Client: Which surface does this nanobody cover on its target, the DUF6892 domain-containing protein from Polyangium?

The target sequence is: MTTKKAAPKKAADKDESRIVFPDPGLHIAVLGALMEAEAVNQERVEAKLEGIEGDDDTVRLQAAMARLQSIKLDRKKVARLERLDFDGGNEIYMMMEHGAGIYTGGEDDAYSLRSLAGIGALEALETLDLDGHGFFDELRDLRPLEGLAKLTDLTLTGDWTHAASLETLPKLANLDVRLGSVDDPAVLDRLAARGVEVLR

The starting nanobody is: QVQLQESGGGLVQAGGSLRLSCAASGSISSINTMTWYRQAPGKQREWVATMTFEDGESYASSVEGRFTLSRDNAKNTVYLQMNSLKPEDTAVYYCNLWQLLQYYWGQGTQVTVSS

Predicted complex (target, then binder):
């Protein structure tokens, strides 16, 4: 008689040199930026997208997005990225949609960023353009931006909370919120008084 | 239908350990991402740790080195081993499941770390 108990399976040893972003939209955007910088091999990304099956577009798109999210990203390479955007024309979306057999031109709401969690890993980030093609139906927290010491240009689309976090950004120079809002508009006045160019 | 149940919370002294469980039931896809968040009183929910279906894992800087994810696929359960606990780890811990382009939340389990 075996007394084997189903034990919890341990994750592989921690690899603190790698990161996975909890938001699939953020992860895919960062992966795409690394691929365009030739910091991630495009053939590796293509290989992850092979053999996706399913009768339902939702099943195939989830599989494509989850496979890309499973690619652990090198923290040192992530830390060197200076720009990040969510343009639907970026190559990563074409590749992902091809693998999933769907065709939205990079415009599916599933690609929308819902959380900035983990973005502090982009230590060199100077330009962050969150003006993507997606539906934003929930308030999103700005606190993860705290510590982005080099961020100078920020575009916000949709509605954001914890606006005071923007005041912690020592090099912020340009803030575009014309297609967005923050929970405390008085923060925008204080940023402008400090010399930030605020478009609202 | 998907349901998530957190368990394993409780009261522990600083420096102690707890293991949280997030058990998923219902129609669970083998291709999913499970994430732990926590929420302290008066604060918004913050990210703690993420595990993808191919064992990609990542941790918030405040818990890195102290918290470890693992899982048991046969039970559709992800575990969060929390070591060297500090009073600032006090929060309700929630698990989140992303599958089939939908997000599901558990009801949370309280962790209280006394000094």
């Amino acid at each position: 008689m075996t007394t084997k108990k189903a034990a919890p399976k341990k994750a592989a040893d921690k690899d603190e040199s790698r990161i996975v972003f909890p938001d699939p939209g953020l992860h895919i955007a960062v992966l795409g930026a690394l691929m365009e910088a030739e910091a991630v091999n495009q053939e590796r990304v293509e290989a992850k997208l092979e053999g996706i099956e399913g009768d339902d577009d939702t099943v195939r798109l989830q599989a494509a997005m989850a496979r890309l999210q499973s690619i652990k990203l090198d923290r040192k390479k992530v830390a060197r990225l200076e720009r990040l955007d969510f343009d639907g024309g970026n190559e990563i979306y074409m590749m992902m949609e091809h693998g999933a057999g769907i065709y939205t031109g990079g415009e599916d709401d599933a690609y929308s960023l819902r959380s900035l969690a983990g973005i502090g890993a982009l230590e060199a980030l100077e330009t962050l353009d969150l003006d993507g093609h997606g539906f934003f139906d929930e308030l999103r927290d700005l606190r993860p931006l705290e510590g982005l010491a080099k961020l100078t240009d920020l575009t916000l689309t949709g509605d954001w909370t914890h606006a005071a976090s923007l005041e912690t950004l020592p090099k912020l120079a340009n803030l575009d919120v014309r297609l967005g809002s923050v929970d405390d508009p008085a923060v925008l006045d204080r940023l402008a008084a400090r010399g930030v160019e605020v478009l609202r | 239908q998907v349901q998530l149940q957190e368990s394993g919370g409780g009261l522990v002294q600083a420096g102690g350990s707890l293991r949280l469980s997030c058990a998923a039931s219902g129609s669970i896809s083998s291709i999913n991402t499970m994430t732990w968040y926590r929420q302290a009183p008066g604060k918004q929910r913050e990210w703690v740790a993420t595990m993808t279906f191919e064992d990609g894992e990542s941790y918030a800087s405040s818990v890195e080195g102290r918290f470890t994810l693992s899982r048991d696929n046969a039970k559709n359960t992800v575990y969060l081993q929390m070591n060297s606990l500090k009073p600032e780890d006090t929060a309700v811990y929630y698990c989140n499941l992303w599958q089939l382009l939908q997000y599901y939340w558990g009801q949370g389990t309280q962790v209280t770390v006394s000094s």

Consultant: It covers a helical face and neighboring loops, including a stretch near the N-terminus. Every structure and outcome here is computed, not measured. Numbering runs sequentially along each chain, without an antibody scheme. Replacements are always in the binder, and each round is compared with the parent, the best design so far.

Client: Binder M51 in CDR2 has no steady contact, and Y103 in CDR3 rests on target R114. Does M51D+Y103E leave binding intact?

Consultant: No, predicted binding is badly impaired, and no reliable pose emerges. The new charges may disturb the fold or interface, but their effects can't be separated.

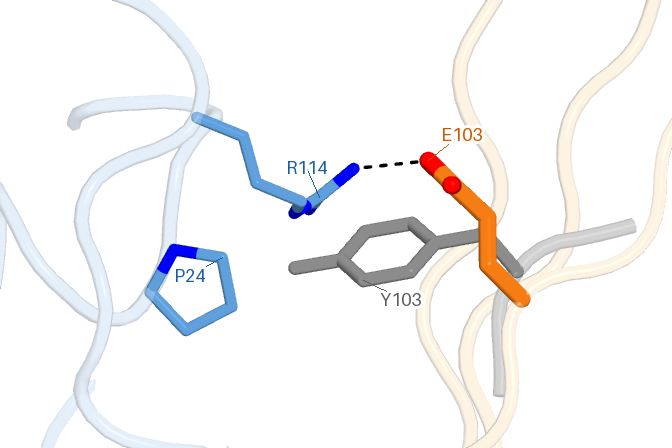
Y103E near target P24 and R114, with the old side chain gray, the new one orange and target residues blue. Only one of the repeated predictions is pictured each time, with dashes for its possible hydrogen bonds; the discussion ignores those that don't recur across predictions.

Client: Imagine Y103I alone, at that same R114 contact. How would affinity compare?

Consultant: It is predicted to be far lower. Isoleucine still touches R114, but several contacts elsewhere vanish, including binder I31's backbone hydrogen bond to target Q62. The local contact doesn't explain the drop.

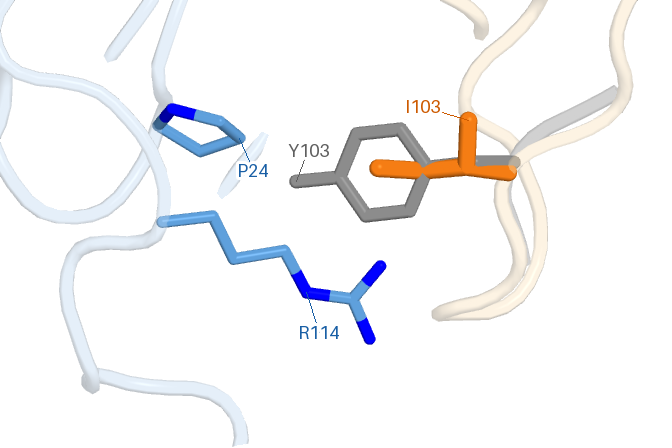
Y103I with target P24 and R114.

Client: T33 in CDR1 packs against target Q69 and hydrogen-bonds to it. Is binding lost with T33I?

Consultant: Predicted binding declines. Isoleucine hardly reaches Q69 and the pose shifts, suggesting that threonine's hydroxyl helps position the binder.

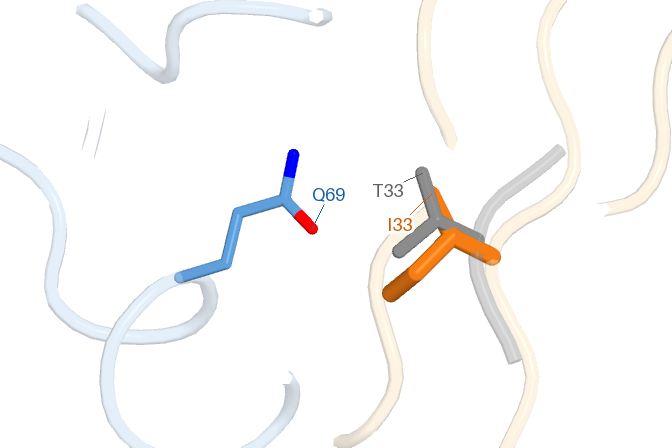
T33I with target Q69.

Client: E57 in CDR2 only grazes target A11, A12, V20 and K72. What's the verdict on E57M?

Consultant: Favorable: predicted binding is stronger, making this the parent. Methionine settles against target A12, where an uncharged side chain probably fits more comfortably.

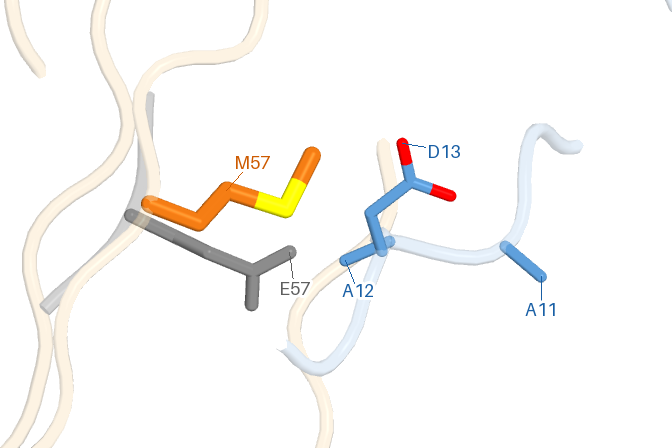
E57M with target A11, A12 and D13.

Client: I31 in CDR1 touches target A63 and bonds through its backbone to Q62, while M57 lies on A12. Does I31E+M57T leave binding intact?

Consultant: Yes, and the prediction improves, so both carry forward. E31 keeps those contacts and adds a salt bridge to target R67, while T57 just brushes target V20. The bridge is a plausible cause, though neither replacement is isolated.

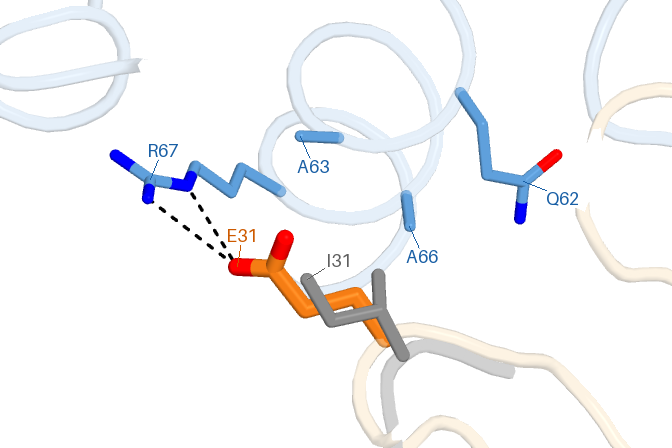
I31E with target Q62, A63, A66 and R67.

Client: E54 in CDR2 forms a salt bridge with target K48 and touches S70. How would a version with E54L compare?

Consultant: Its expected affinity is comparable, and the parent stays. Leucine keeps the S70 contact without the bridge. That charge pair may be worth little, as is common where water competes.

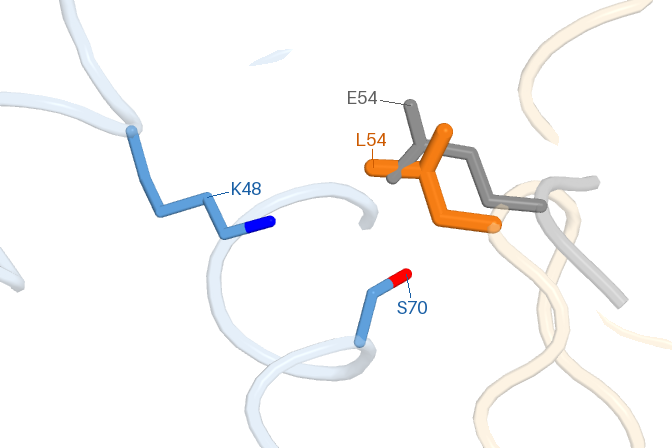
E54L with target K48 and S70.

Client: E31 contacts target Q62, A63 and R67, and T35 in CDR1 skims target P22. Is binding lost with E31R+T35D?

Consultant: Yes, predicted binding falls sharply, leaving no dependable pose. Arginine could repel R67, and aspartate could bury a charge; either might be responsible.

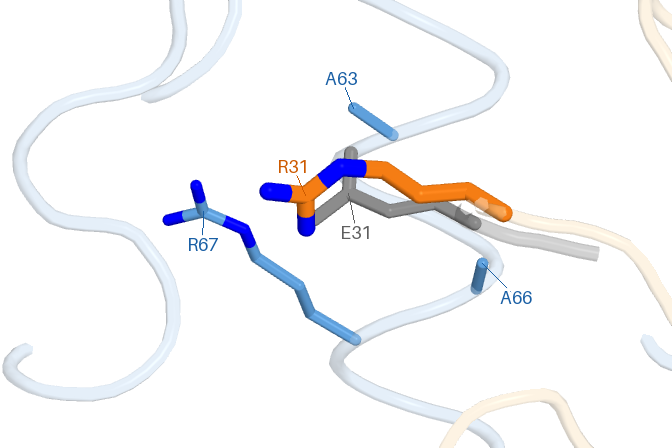
E31R with target A63, A66 and R67.

Client: T52 in CDR2 sits against target Q69 and S70, hydrogen-bonding to the latter. What's the verdict on T52Y?

Consultant: Unfavorable, with much weaker predicted binding. Tyrosine touches both but loses the bond, the pose moves, and binder T33 lets go of Q69. The ring is probably too bulky.

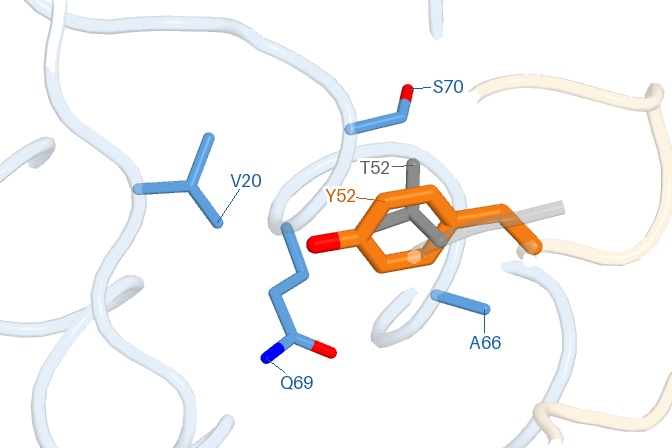
T52Y with target V20, A66, Q69 and S70.

Client: G56 in CDR2 scarcely meets target V20 and K72. Does G56A leave binding intact?

Consultant: Yes, and it improves modelled binding, giving a new parent. Alanine packs against target S70 and K72. Its methyl likely fills a small gap and may steady the loop.

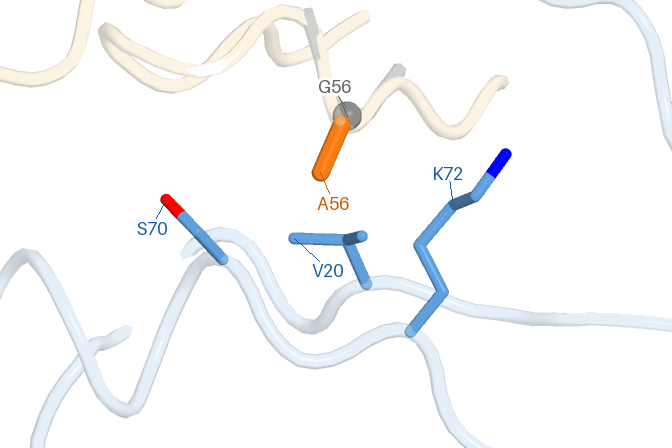
G56A with target V20, S70 and K72.

Client: W98 in CDR3 spans target P24, Q62, M65 and A66. Imagine W98F: how would affinity compare?

Consultant: It is predicted to be lower. Phenylalanine retains P24 and Q62 but loses M65 and A66, apparently being too small to cover the patch.

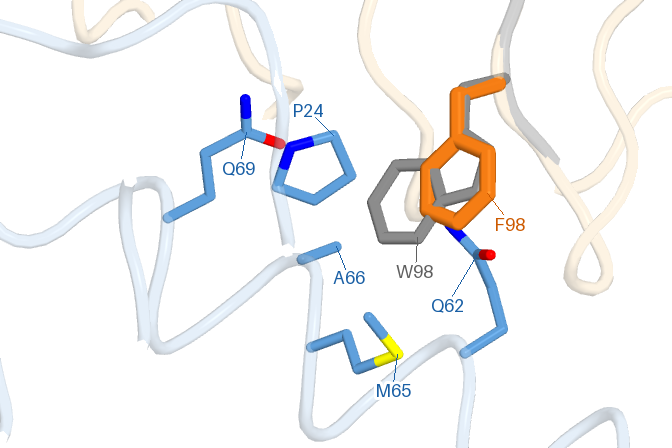
W98F with target P24, Q62, M65, A66 and Q69.

Client: F53 in CDR2 lies on target A66 and R67. L101 in CDR3 nestles among target T58, L61, Q62 and A110, with a backbone bond to Q62. Is binding lost with F53T+L101Q?

Consultant: Yes, the predicted decline is large, with no trustworthy pose. Both replacements put polar groups where hydrophobic ones packed, so both are suspects.

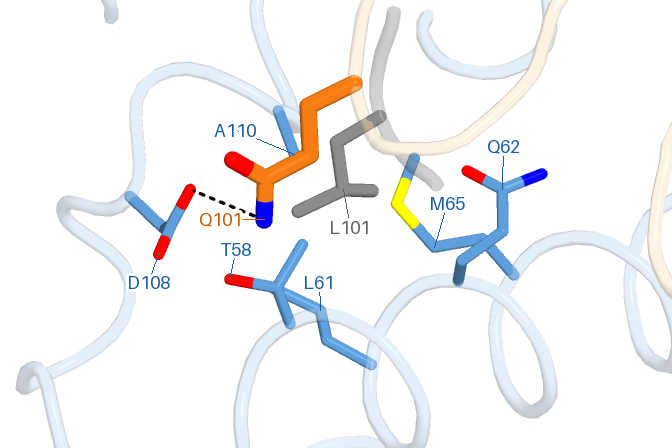
L101Q with target T58, L61, Q62, M65, D108 and A110.

Client: In the current parent, T57 touches target A12 and hydrogen-bonds to the backbone of D13. What's the verdict on T57Y?

Consultant: No real change is predicted, so threonine stays. Tyrosine lies along target A11 and A12 and bonds to A12's backbone instead, apparently an even trade.

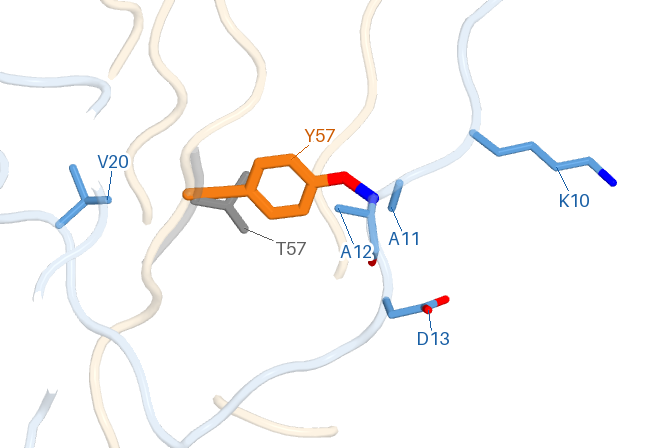
T57Y with target K10, A11, A12, D13 and V20.

Client: Y59 in CDR2 grazes target A12, and Y103 rests on R114. Does Y59T+Y103R leave binding intact?

Consultant: Yes, essentially untouched in the prediction, and the parent stands. T59 brushes target R75, and R103 packs on R114 despite their like charges. Perhaps arginine's flat end stacks as tyrosine can and isoleucine cannot.

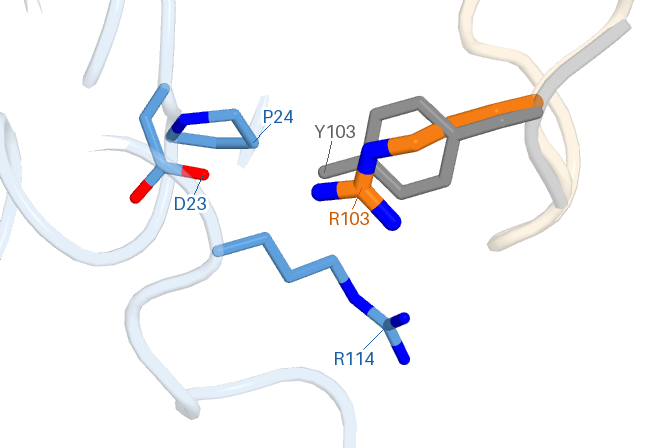
Y103R with target D23, P24 and R114.

Client: With F53 on target A66 and R67, and T57 on A12 and D13, how would F53L+T57N compare?

Consultant: Expected affinity is lower. N57 keeps the D13 bond but leaves A12. L53 retains its neighbors and adds target S70, while binder T52 and E54 lose their bond and packing there, respectively. Crowding at S70 could contribute, but the blame can't be divided.

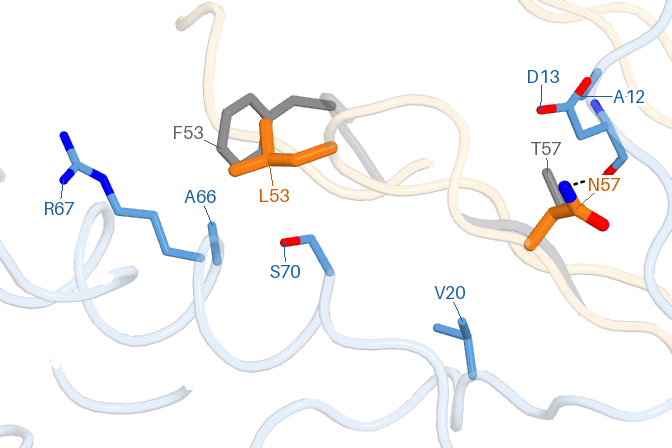
F53L+T57N with target A12, D13, V20, A66, R67 and S70.

Client: T50 in CDR2 touches target P22, and E54 meets K48 and S70. Is binding lost with T50H+E54Q?

Consultant: Yes, predicted binding drops steeply. Q54 hydrogen-bonds to K48 and S70. H50 keeps P22 and bonds to target Q69, which binder T33 loses. Since leucine was tolerated at 54, I suspect histidine intruding on T33, though it isn't tested alone.

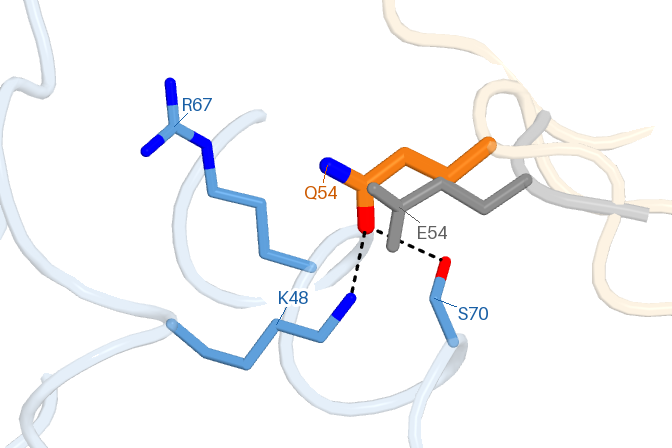
E54Q with target K48, R67 and S70.

Client: E31 meets target Q62, A63 and R67, and W98 covers P24, Q62, M65 and A66. What's the verdict on E31Y+W98Y?

Consultant: Unfavorable: modelled binding is far weaker. Y31 gains A66 but gives up the salt bridge, Y98 holds only P24, and binder L100 and L101 lose some packing. Both replacements may contribute.

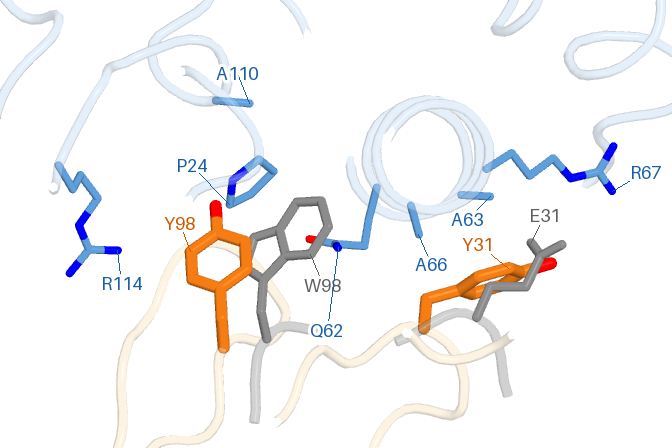
E31Y+W98Y with target P24, Q62, A63, A66, R67, A110 and R114.

Client: Does W98L alone, on that same patch, leave binding intact?

Consultant: No, it severely impairs predicted binding. Leucine reaches only target P24, and binder T33 stops packing on Q69. As with phenylalanine, the likely problem is insufficient coverage.

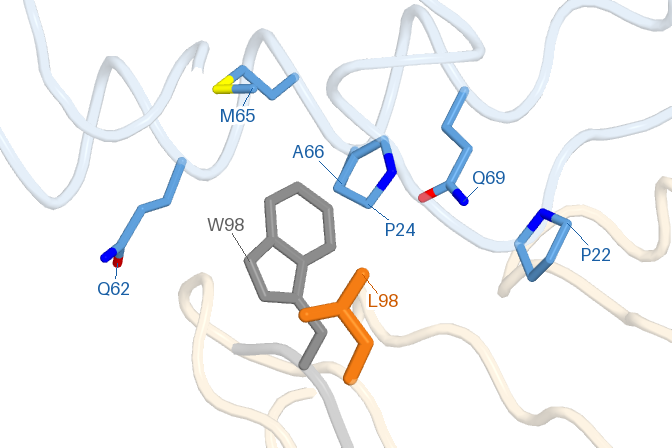
W98L with target P22, P24, Q62, M65, A66 and Q69.

Client: Which design comes out best overall?

Consultant: The one carrying I31E+G56A+E57T, predicted to bind far better than the start, with a confidently modelled interface.

Its sequence is: QVQLQESGGGLVQAGGSLRLSCAASGSISSENTMTWYRQAPGKQREWVATMTFEDATSYASSVEGRFTLSRDNAKNTVYLQMNSLKPEDTAVYYCNLWQLLQYYWGQGTQVTVSS

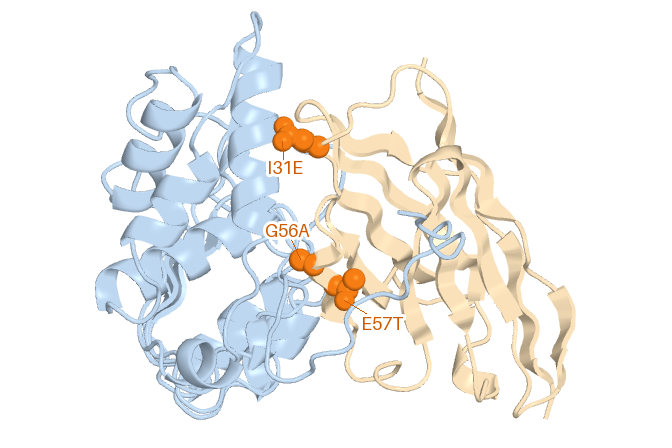
The final complex, with the target pale blue, the binder pale orange and side chains differing from the start as orange spheres.

Client: So what does this target want from a binder?

Consultant: The predictions favor tryptophan at binder 98, covering target P24, Q62, M65 and A66, and small hydroxyl-bearing residues at 33 and 52 for target Q69 and S70. They also favor alanine at 56 and an uncharged residue at 57. With less certainty, because the evidence comes from paired replacements, they favor glutamate at 31 facing target R67, hydrophobic F53 and L101, and a small residue at 50. Position 54 tolerates losing its charge.

They argue against shrinking W98, bulk at 52, and isoleucine at 33 or 103. New acidic residues at 35, 51 or 103 and arginine at 31 are suspect too, though each appears only in a pair.